# Changing a minibinder against ScpB

The target is the SMC-Scp complex subunit ScpB from Actinomycetota.

Target sequence: MELTTAAALEAILFVAEAPVSSKRLCEVLGIERSELDREVVALSDRLESTERGLRLERVAGGWRLYTRPELSGYLESFVSRWSINRLSAASQEVLAVITYRQPVSRNQISEIRGVDSSSSLRTLERMGLVEVTGRLPVPGHPALYGTTELLLEKLGLDSLEELPPLSERVPSPEVMDGLATRTSVS

Starting binder sequence: MEEEIEAFMERLRKKGLTSKEARKEMEEFGEELKKEYEESGDDDEDAFNAAIFSLGIMFINYLLNRPHQ

Co-folded model of the target and the binder:
């Protein structure tokens, strides 16, 4: 392994503003996929085996550097995270429904929840966490929603398959109302 | 069962886990809950499904509310 390739990989990941695909990394570095795979493992190991503040993760189909979770206390003190990451209980519930039942329409979300979901859906769309991914082949052609790559980036996950599976049955509207009051994040 | 879920999530929040590590613990915990439900003979499937769905919501919120990574 040449230090120059390893250093270039680390620098590219440092300046990247979004996950970088293996294909793109191979193109930029001028190396084959097998060499990239070795370089990624080696970089990950160096970050894991030292007292460094970063970790290499596969997220949303690409590679990205993240801060180490053990440092969350320092980072919270520095960035004052409270105002940025709070979703209302209703929006949390809508996001979960979309995450686990996508593709899903607004009416389908509202039926599952037992209440109108328009305000929460608009909020999640505005934040870039959900998007229109298609339309139902019925009169009116209502929009179908799914999650975005940005959601995967914020969750720190490579794909939705990394989420634990939900049960095969959707809770009743009465149960969903109870969940909304209990699942609020303070 | 809800007490077990709340206790699990509280423990998870106190650990300094990566998303991947946290997901593994969540998956193991979910399997434990399912096994306990199946062995209990309890017929209240709706309550179990609601608990699992609540766990999913709490996990998504846990991942979203962590410091920037």
């Amino acid at each position: 392994m040449e230090l120059t390739t390893a250093a270039a990989l680390e620098a590219i990941l440092f300046v990247a503003e979004a996950p970088v695909s293996s294909k793109r990394l191979c193109e930029v570095l001028g190396i084959e996929r097998s060499e990239l795979d070795r370089e990624v493992v080696a970089l990950s190991d160096r970050l894991e085996s030292t007292e460094r503040g970063l970790r290499l993760e596969r997220v949303a189909g690409g590679w990205r550097l993240y801060t180490r979770p053990e440092l969350s206390g320092y980072l919270e003190s520095f960035v004052s995270r409270w105002s940025i990451n709070r979703l209302s209980a209703a929006s949390q519930e809508v996001l979960a429904v979309i995450t686990y039942r996508q593709p899903v329409s607004r009416n389908q979300i509202s039926e599952i929840r037992g209440v109108d979901s328009s305000s929460s859906l608009r909020t999640l769309e505005r934040m870039g966490l959900v998007e229109v991914t298609g339309r139902l082949p019925v009169p009116g052609h209502p929009a179908l929603y799914g999650t975005t790559e940005l959601l995967l980036e914020k969750l720190g996950l490579d794909s939705l398959e990394e989420l634990p599976p939900l049960s095969e049955r959707v809770p009743s509207p009465e149960v969903m109302d109870g969940l909304a009051t209990r699942t609020s994040v303070s | 069962m809800e007490e077990e879920i709340e206790a699990f999530m509280e423990r998870l929040r106190k650990k300094g886990l990566t998303s991947k590590e946290a997901r593994k613990e969540m998956e193991e915990f979910g399997e434990e809950l399912k096994k306990e439900y199946e062995e209990s003979g309890d017929d209240d499937e709706d309550a179990f499904n609601a608990a699992i769905f609540s766990l999913g919501i709490m996990f998504i919120n846990y991942l979203l509310n962590r410091p920037h990574q």

None of these binders has been made or tested; all structures and outcomes are computed.

## Round 1: p.Leu64Trp

Problem: Rate the binder change p.Leu64Trp as positive, negative, or null for affinity.

Solution: Null, by prediction. In the binder's third helix, leucine rests against target Lys154 and Leu155. Tryptophan also reaches target Leu87, Gln92, Leu129 and Leu151, but binder Asn61 loses its hydrogen bond to Gln92, perhaps cancelling the gain. The starting sequence remains the working design.

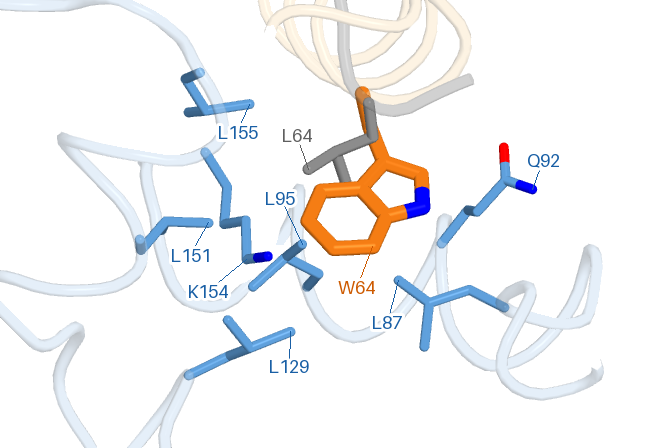
The p.Leu64Trp change, with the old side chain gray, the new one orange, and target residues including Leu87, Lys154 and Leu155 blue. Each close-up shows one of several predicted models, with close polar atoms joined by dashes; the text goes by what most predictions agree on, which may be fewer bonds.

## Round 2: p.Ala50Leu

Problem: Is the p.Ala50Leu variant going to bind the target worse?

Solution: No, it is predicted to bind about equally. This third-helix position trades target Pro171 for Val175 and Leu179, apparently an even exchange of nonpolar contacts. Alanine stays.

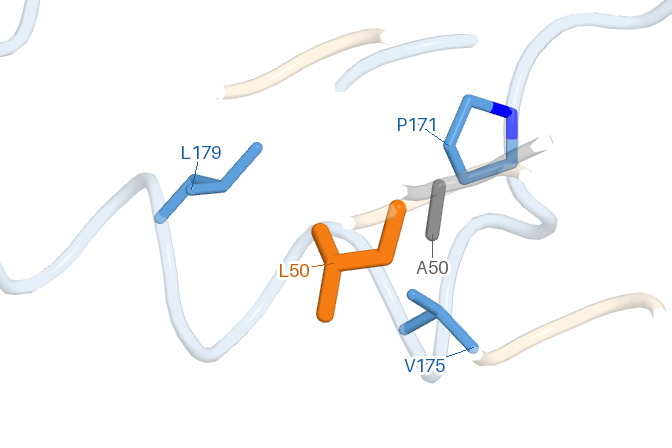
The p.Ala50Leu change with target Pro171, Val175 and Leu179.

## Round 3: p.Glu2Gln

Problem: What verdict would you give p.Glu2Gln for binding the target?

Solution: Neutral; predicted binding is flat. Glutamate in the first helix forms a salt bridge with target Arg182, while uncharged glutamine finds no lasting partner. The bridge seems to contribute little. The change is set aside.

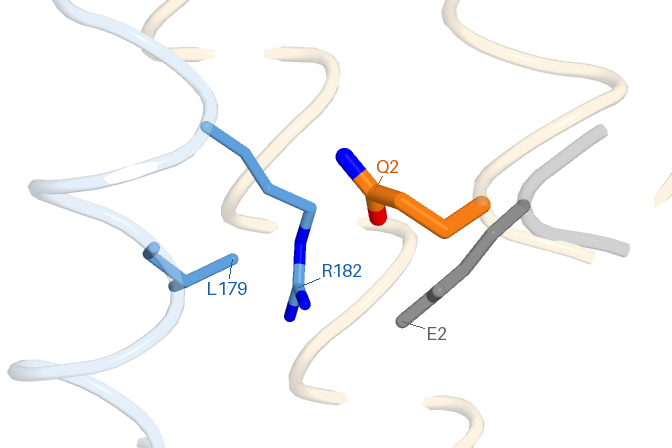
The p.Glu2Gln change with target Leu179 and Arg182.

## Round 4: p.Phe53Ile and p.Met58Thr

Problem: True or false: p.Phe53Ile with p.Met58Thr would cost the binder some binding.

Solution: True, predicted binding drops. In the third helix, Phe53 lies against target Val97, Pro171 and Met176, while binder Met58 has no stable target contact. The variant cannot be placed reliably on the target. Losing the ring may weaken hydrophobic packing, or threonine may unsettle the helix. Neither change is kept.

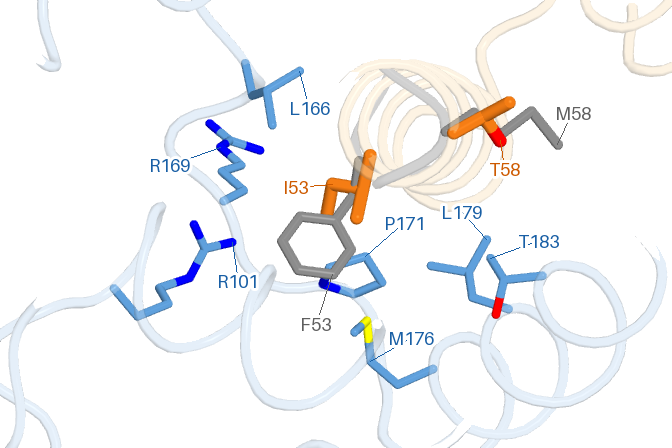
The p.Phe53Ile and p.Met58Thr changes with target Leu166, Pro171 and Met176.

## Round 5: p.Glu2Asp

Problem: Rate p.Glu2Asp as positive, negative, or null for affinity.

Solution: Null is the prediction. The shorter aspartate keeps the charge but loses the bridge to target Arg182, again suggesting that this pairing is dispensable. Glutamate stays.

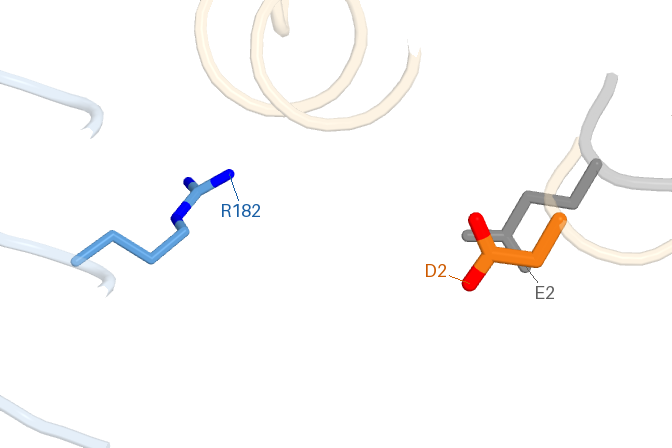
The p.Glu2Asp change with target Arg182.

## Round 6: p.Ser19Val and p.Gln69Phe

Problem: Is the variant with p.Ser19Val and p.Gln69Phe going to bind worse?

Solution: No, it is expected to bind better. In the second helix, valine gives up serine's hydrogen bond to the target Leu155 backbone and only grazes that region. At the binder's tail, glutamine touches target Tyr66, whereas phenylalanine settles against target Leu75 and Val79 and makes a backbone-to-backbone hydrogen bond with Thr67.

Binder Glu27 also gains contact with target Pro164, and binder Arg66 now bonds to the target Leu155 backbone. Covering nonpolar surface with the ring plausibly helps, though neither change is tried alone. Both enter the working design.

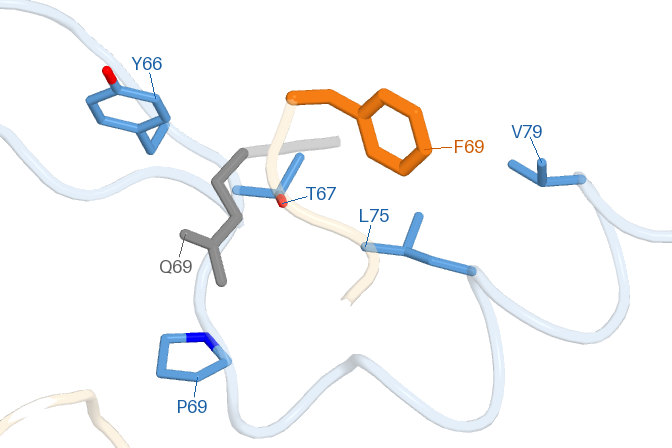
The p.Gln69Phe change with target Tyr66, Thr67, Leu75 and Val79.

## Round 7: p.Glu27Lys and p.Lys34His

Problem: What verdict would you give p.Glu27Lys with p.Lys34His?

Solution: Unfavourable; modelled binding goes down. Both sit in the second helix. Lys27 loses glutamate's contacts with target Pro164 and Pro165. Binder His34 replaces a positive charge near target Arg169 and touches Pro165, while binder Asn49 gains target Ser167. The loss at position 27 may outweigh these gains. Both changes are dropped.

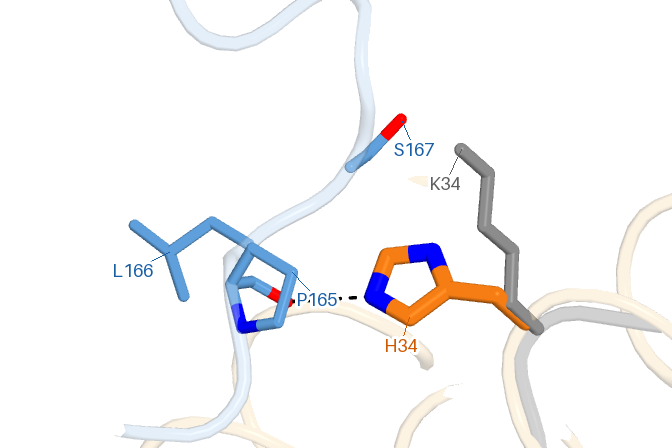
The p.Lys34His change with target Pro165, Leu166 and Ser167, the old binder overlaid on the new pose.

## Round 8: p.Ile60Leu

Problem: True or false: p.Ile60Leu would cost some binding.

Solution: False; predicted binding is retained. Either side chain reaches from the third helix to target Ala96 and Thr99, and leucine swaps target Tyr100 for Leu155 and Leu163. This largely nonpolar patch seems to accept both shapes. Isoleucine stays.

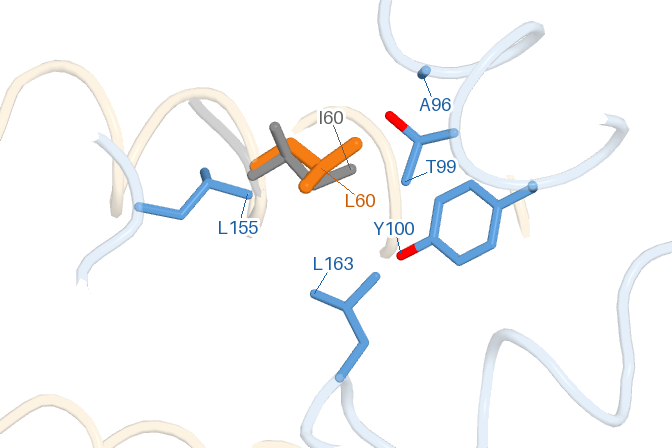
The p.Ile60Leu change with target Ala96, Thr99, Tyr100, Leu155 and Leu163.

## Round 9: p.Lys34Gly and p.Phe69Gln

Problem: Rate p.Lys34Gly with p.Phe69Gln as positive, negative, or null.

Solution: Negative for predicted affinity. Restoring glutamine removes the tail's packing against target Leu75 and Val79 and its bond to Thr67. The contacts gained by binder Glu27 and Arg66 in round 6 also vanish, although binder Pro67 picks up target Trp82. Glycine removes the charge near target Arg169 but may loosen the binder's helix, so either change could be responsible. Neither is kept.

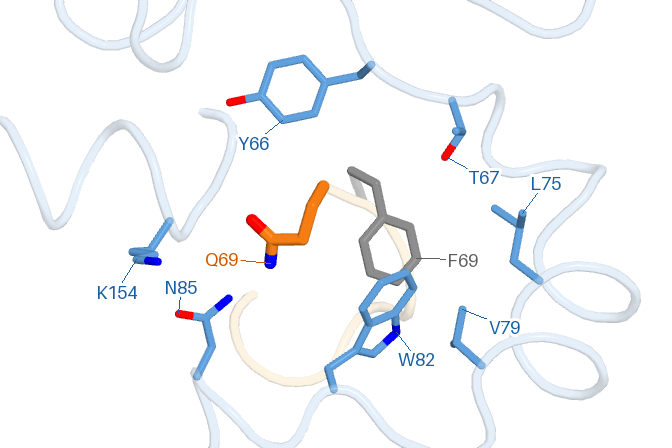
The p.Phe69Gln change with target Thr67, Leu75, Val79 and Trp82.

## Round 10: p.Glu2Lys

Problem: Is the p.Glu2Lys variant going to bind worse?

Solution: No, about equally, as computed. Glu2 has no persistent target contact in the working design, and lysine makes none either, which probably explains why reversing the charge is tolerated. Glutamate stays.

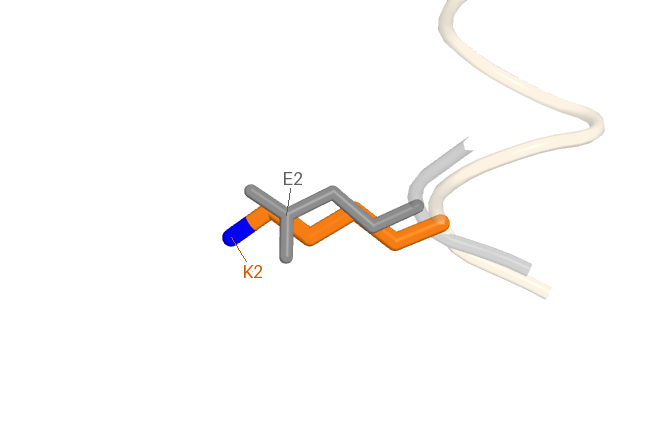
The p.Glu2Lys change, with no target residue near enough to draw.

## Round 11: p.Ile57Val and p.Leu64Trp

Problem: What verdict would you give p.Ile57Val with p.Leu64Trp?

Solution: Favourable; predicted binding goes up. In the third helix, the smaller valine keeps target Ala96 and trades Glu93 for Gln92. Tryptophan keeps target Lys154 and Leu155, adds Asn85, Leu87, Met127 and Leu129, and hydrogen-bonds to the Asn85 backbone.

Tryptophan alone is neutral in round 1, where that bond is absent. Valine or the round 6 changes may let the ring sit differently. Both changes are carried forward.

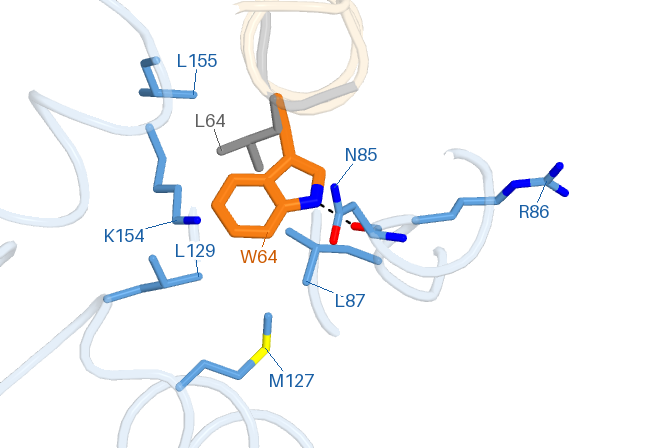
The p.Leu64Trp change with target Asn85, Leu87, Met127 and Leu129.

## Round 12: p.Arg23Lys

Problem: True or false: p.Arg23Lys would cost some binding.

Solution: False; binding is expected to hold. This second-helix residue still touches target Glu162, while its hydrogen bond shifts from the backbone of Glu162 to that of Glu161. Either long, positive donor appears to serve. Arginine stays.

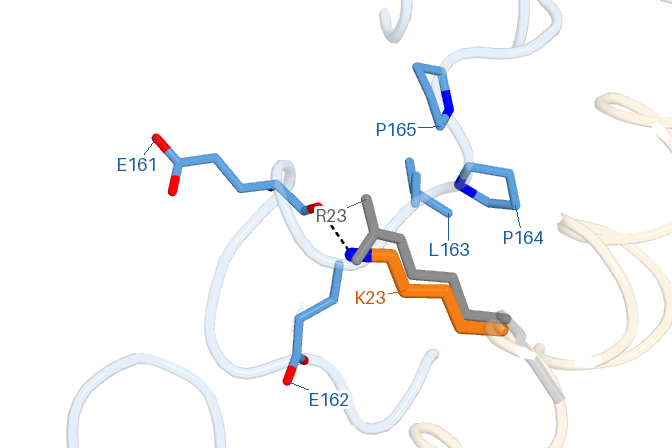
The p.Arg23Lys change with target Glu161 and Glu162.

## Round 13: p.Ile60Leu and p.Leu63Phe

Problem: Rate p.Ile60Leu with p.Leu63Phe as positive, negative, or null.

Solution: Negative, the prediction says. Third-helix Leu63 nestles against target Leu155 and Leu157, whereas phenylalanine only brushes Lys154 and Leu155. Binder position 60 keeps target Ala96 and trades Thr99 for Leu155. Since p.Ile60Leu alone is neutral in round 8, a poorly fitting ring is the likelier cause. Both are discarded.

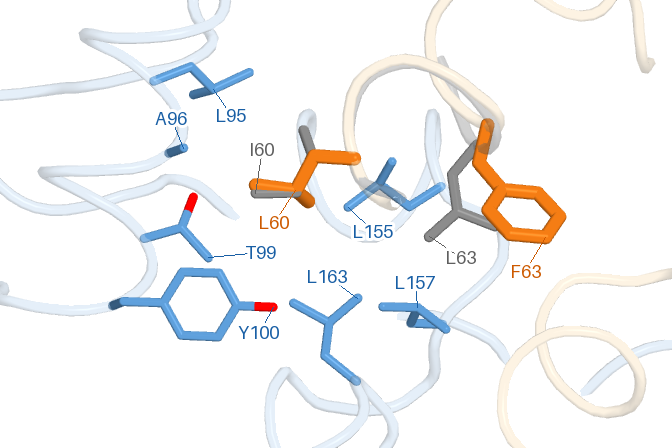
The p.Ile60Leu and p.Leu63Phe changes with target Ala96, Thr99, Leu155 and Leu157.

## Round 14: p.Phe59Tyr

Problem: Is the p.Phe59Tyr variant going to bind worse?

Solution: No, better, according to the prediction. Both rings reach from the third helix to target Leu163 and Pro164. The added hydroxyl shows no bond to the target, so the ring's contacts do not explain the gain. Binder Arg23 acquires a hydrogen bond to the target Glu161 backbone, possibly an indirect benefit. Tyrosine is kept.

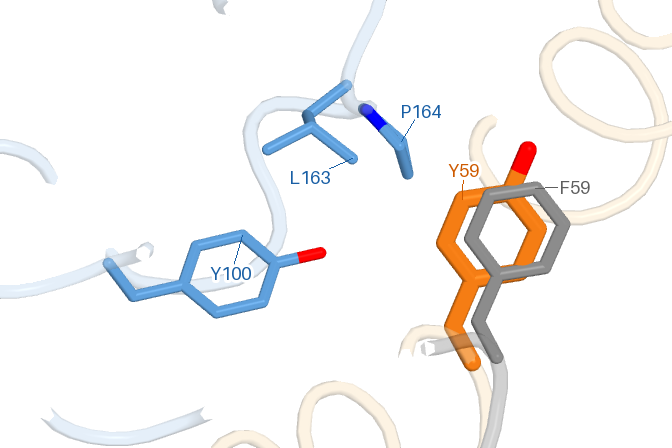
The p.Phe59Tyr change with target Tyr100, Leu163 and Pro164.

## Round 15: p.Ile60Leu and p.Asn65Glu

Problem: What verdict would you give p.Ile60Leu with p.Asn65Glu?

Solution: Favourable; computed binding rises. At the third helix's end, asparagine only skims target Gln92, while glutamate forms a salt bridge with target Arg86. Leucine keeps target Ala96, Thr99, Tyr100 and Leu163 but loses Leu95. Binder Phe53 gains contact with target Ala96, and binder Val57 with target Gln92. Given round 8, the charge pair is the likelier contributor, though it is never tried alone. Both changes are kept.

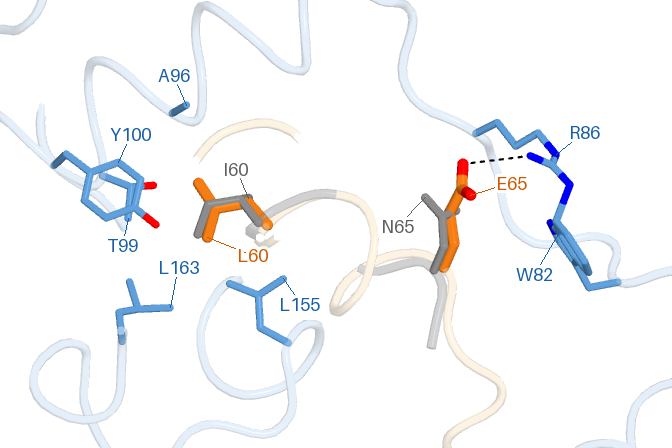
The p.Ile60Leu and p.Asn65Glu changes with target Arg86, Ala96, Thr99 and Tyr100.

## The resulting design

The best design overall carries p.Ser19Val, p.Ile57Val, p.Phe59Tyr, p.Ile60Leu, p.Leu64Trp, p.Asn65Glu and p.Gln69Phe. It is predicted to bind far better than the start, with a confidently modelled interface.

Final sequence: MEEEIEAFMERLRKKGLTVKEARKEMEEFGEELKKEYEESGDDDEDAFNAAIFSLGVMYLNYLWERPHF

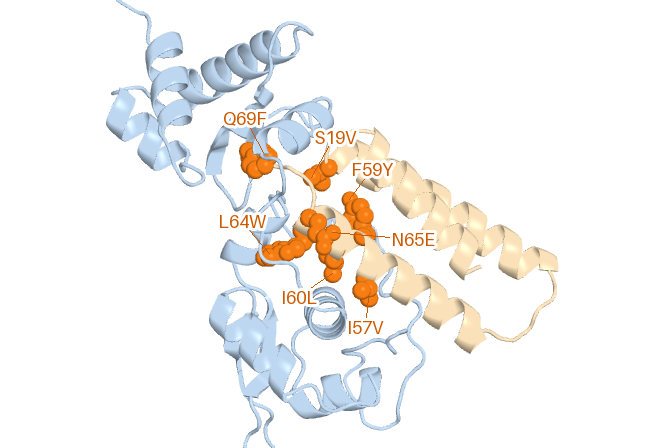
The whole complex, with the target pale blue, the binder pale orange, and side chains that differ from the start as orange spheres.

## What ScpB wants from a binder

The predictions favour a hydrophobic face on the binder's third helix. Phe53, Val57 and either leucine or isoleucine at 60 cover the target helix around Ala96. Binder Tyr59, preferred over phenylalanine, meets target Leu163 and Pro164, and binder Leu63 fits target Leu155 and Leu157.

In combination with their partner changes, the predictions also favour tryptophan at 64 bonding to the target Asn85 backbone, an acid at 65 facing target Arg86, and an aromatic ring at 69 against target Leu75. Position 23 accepts arginine or lysine as a donor to the target backbone, while position 2 is indifferent to every substitution tried.

The changes to avoid are shrinking Phe53, enlarging Leu63, reversing the charge of Glu27 and returning Phe69 to glutamine. Each lowers predicted binding as part of a pair, so the accompanying changes, notably threonine at 58 and histidine or glycine at 34, also deserve caution.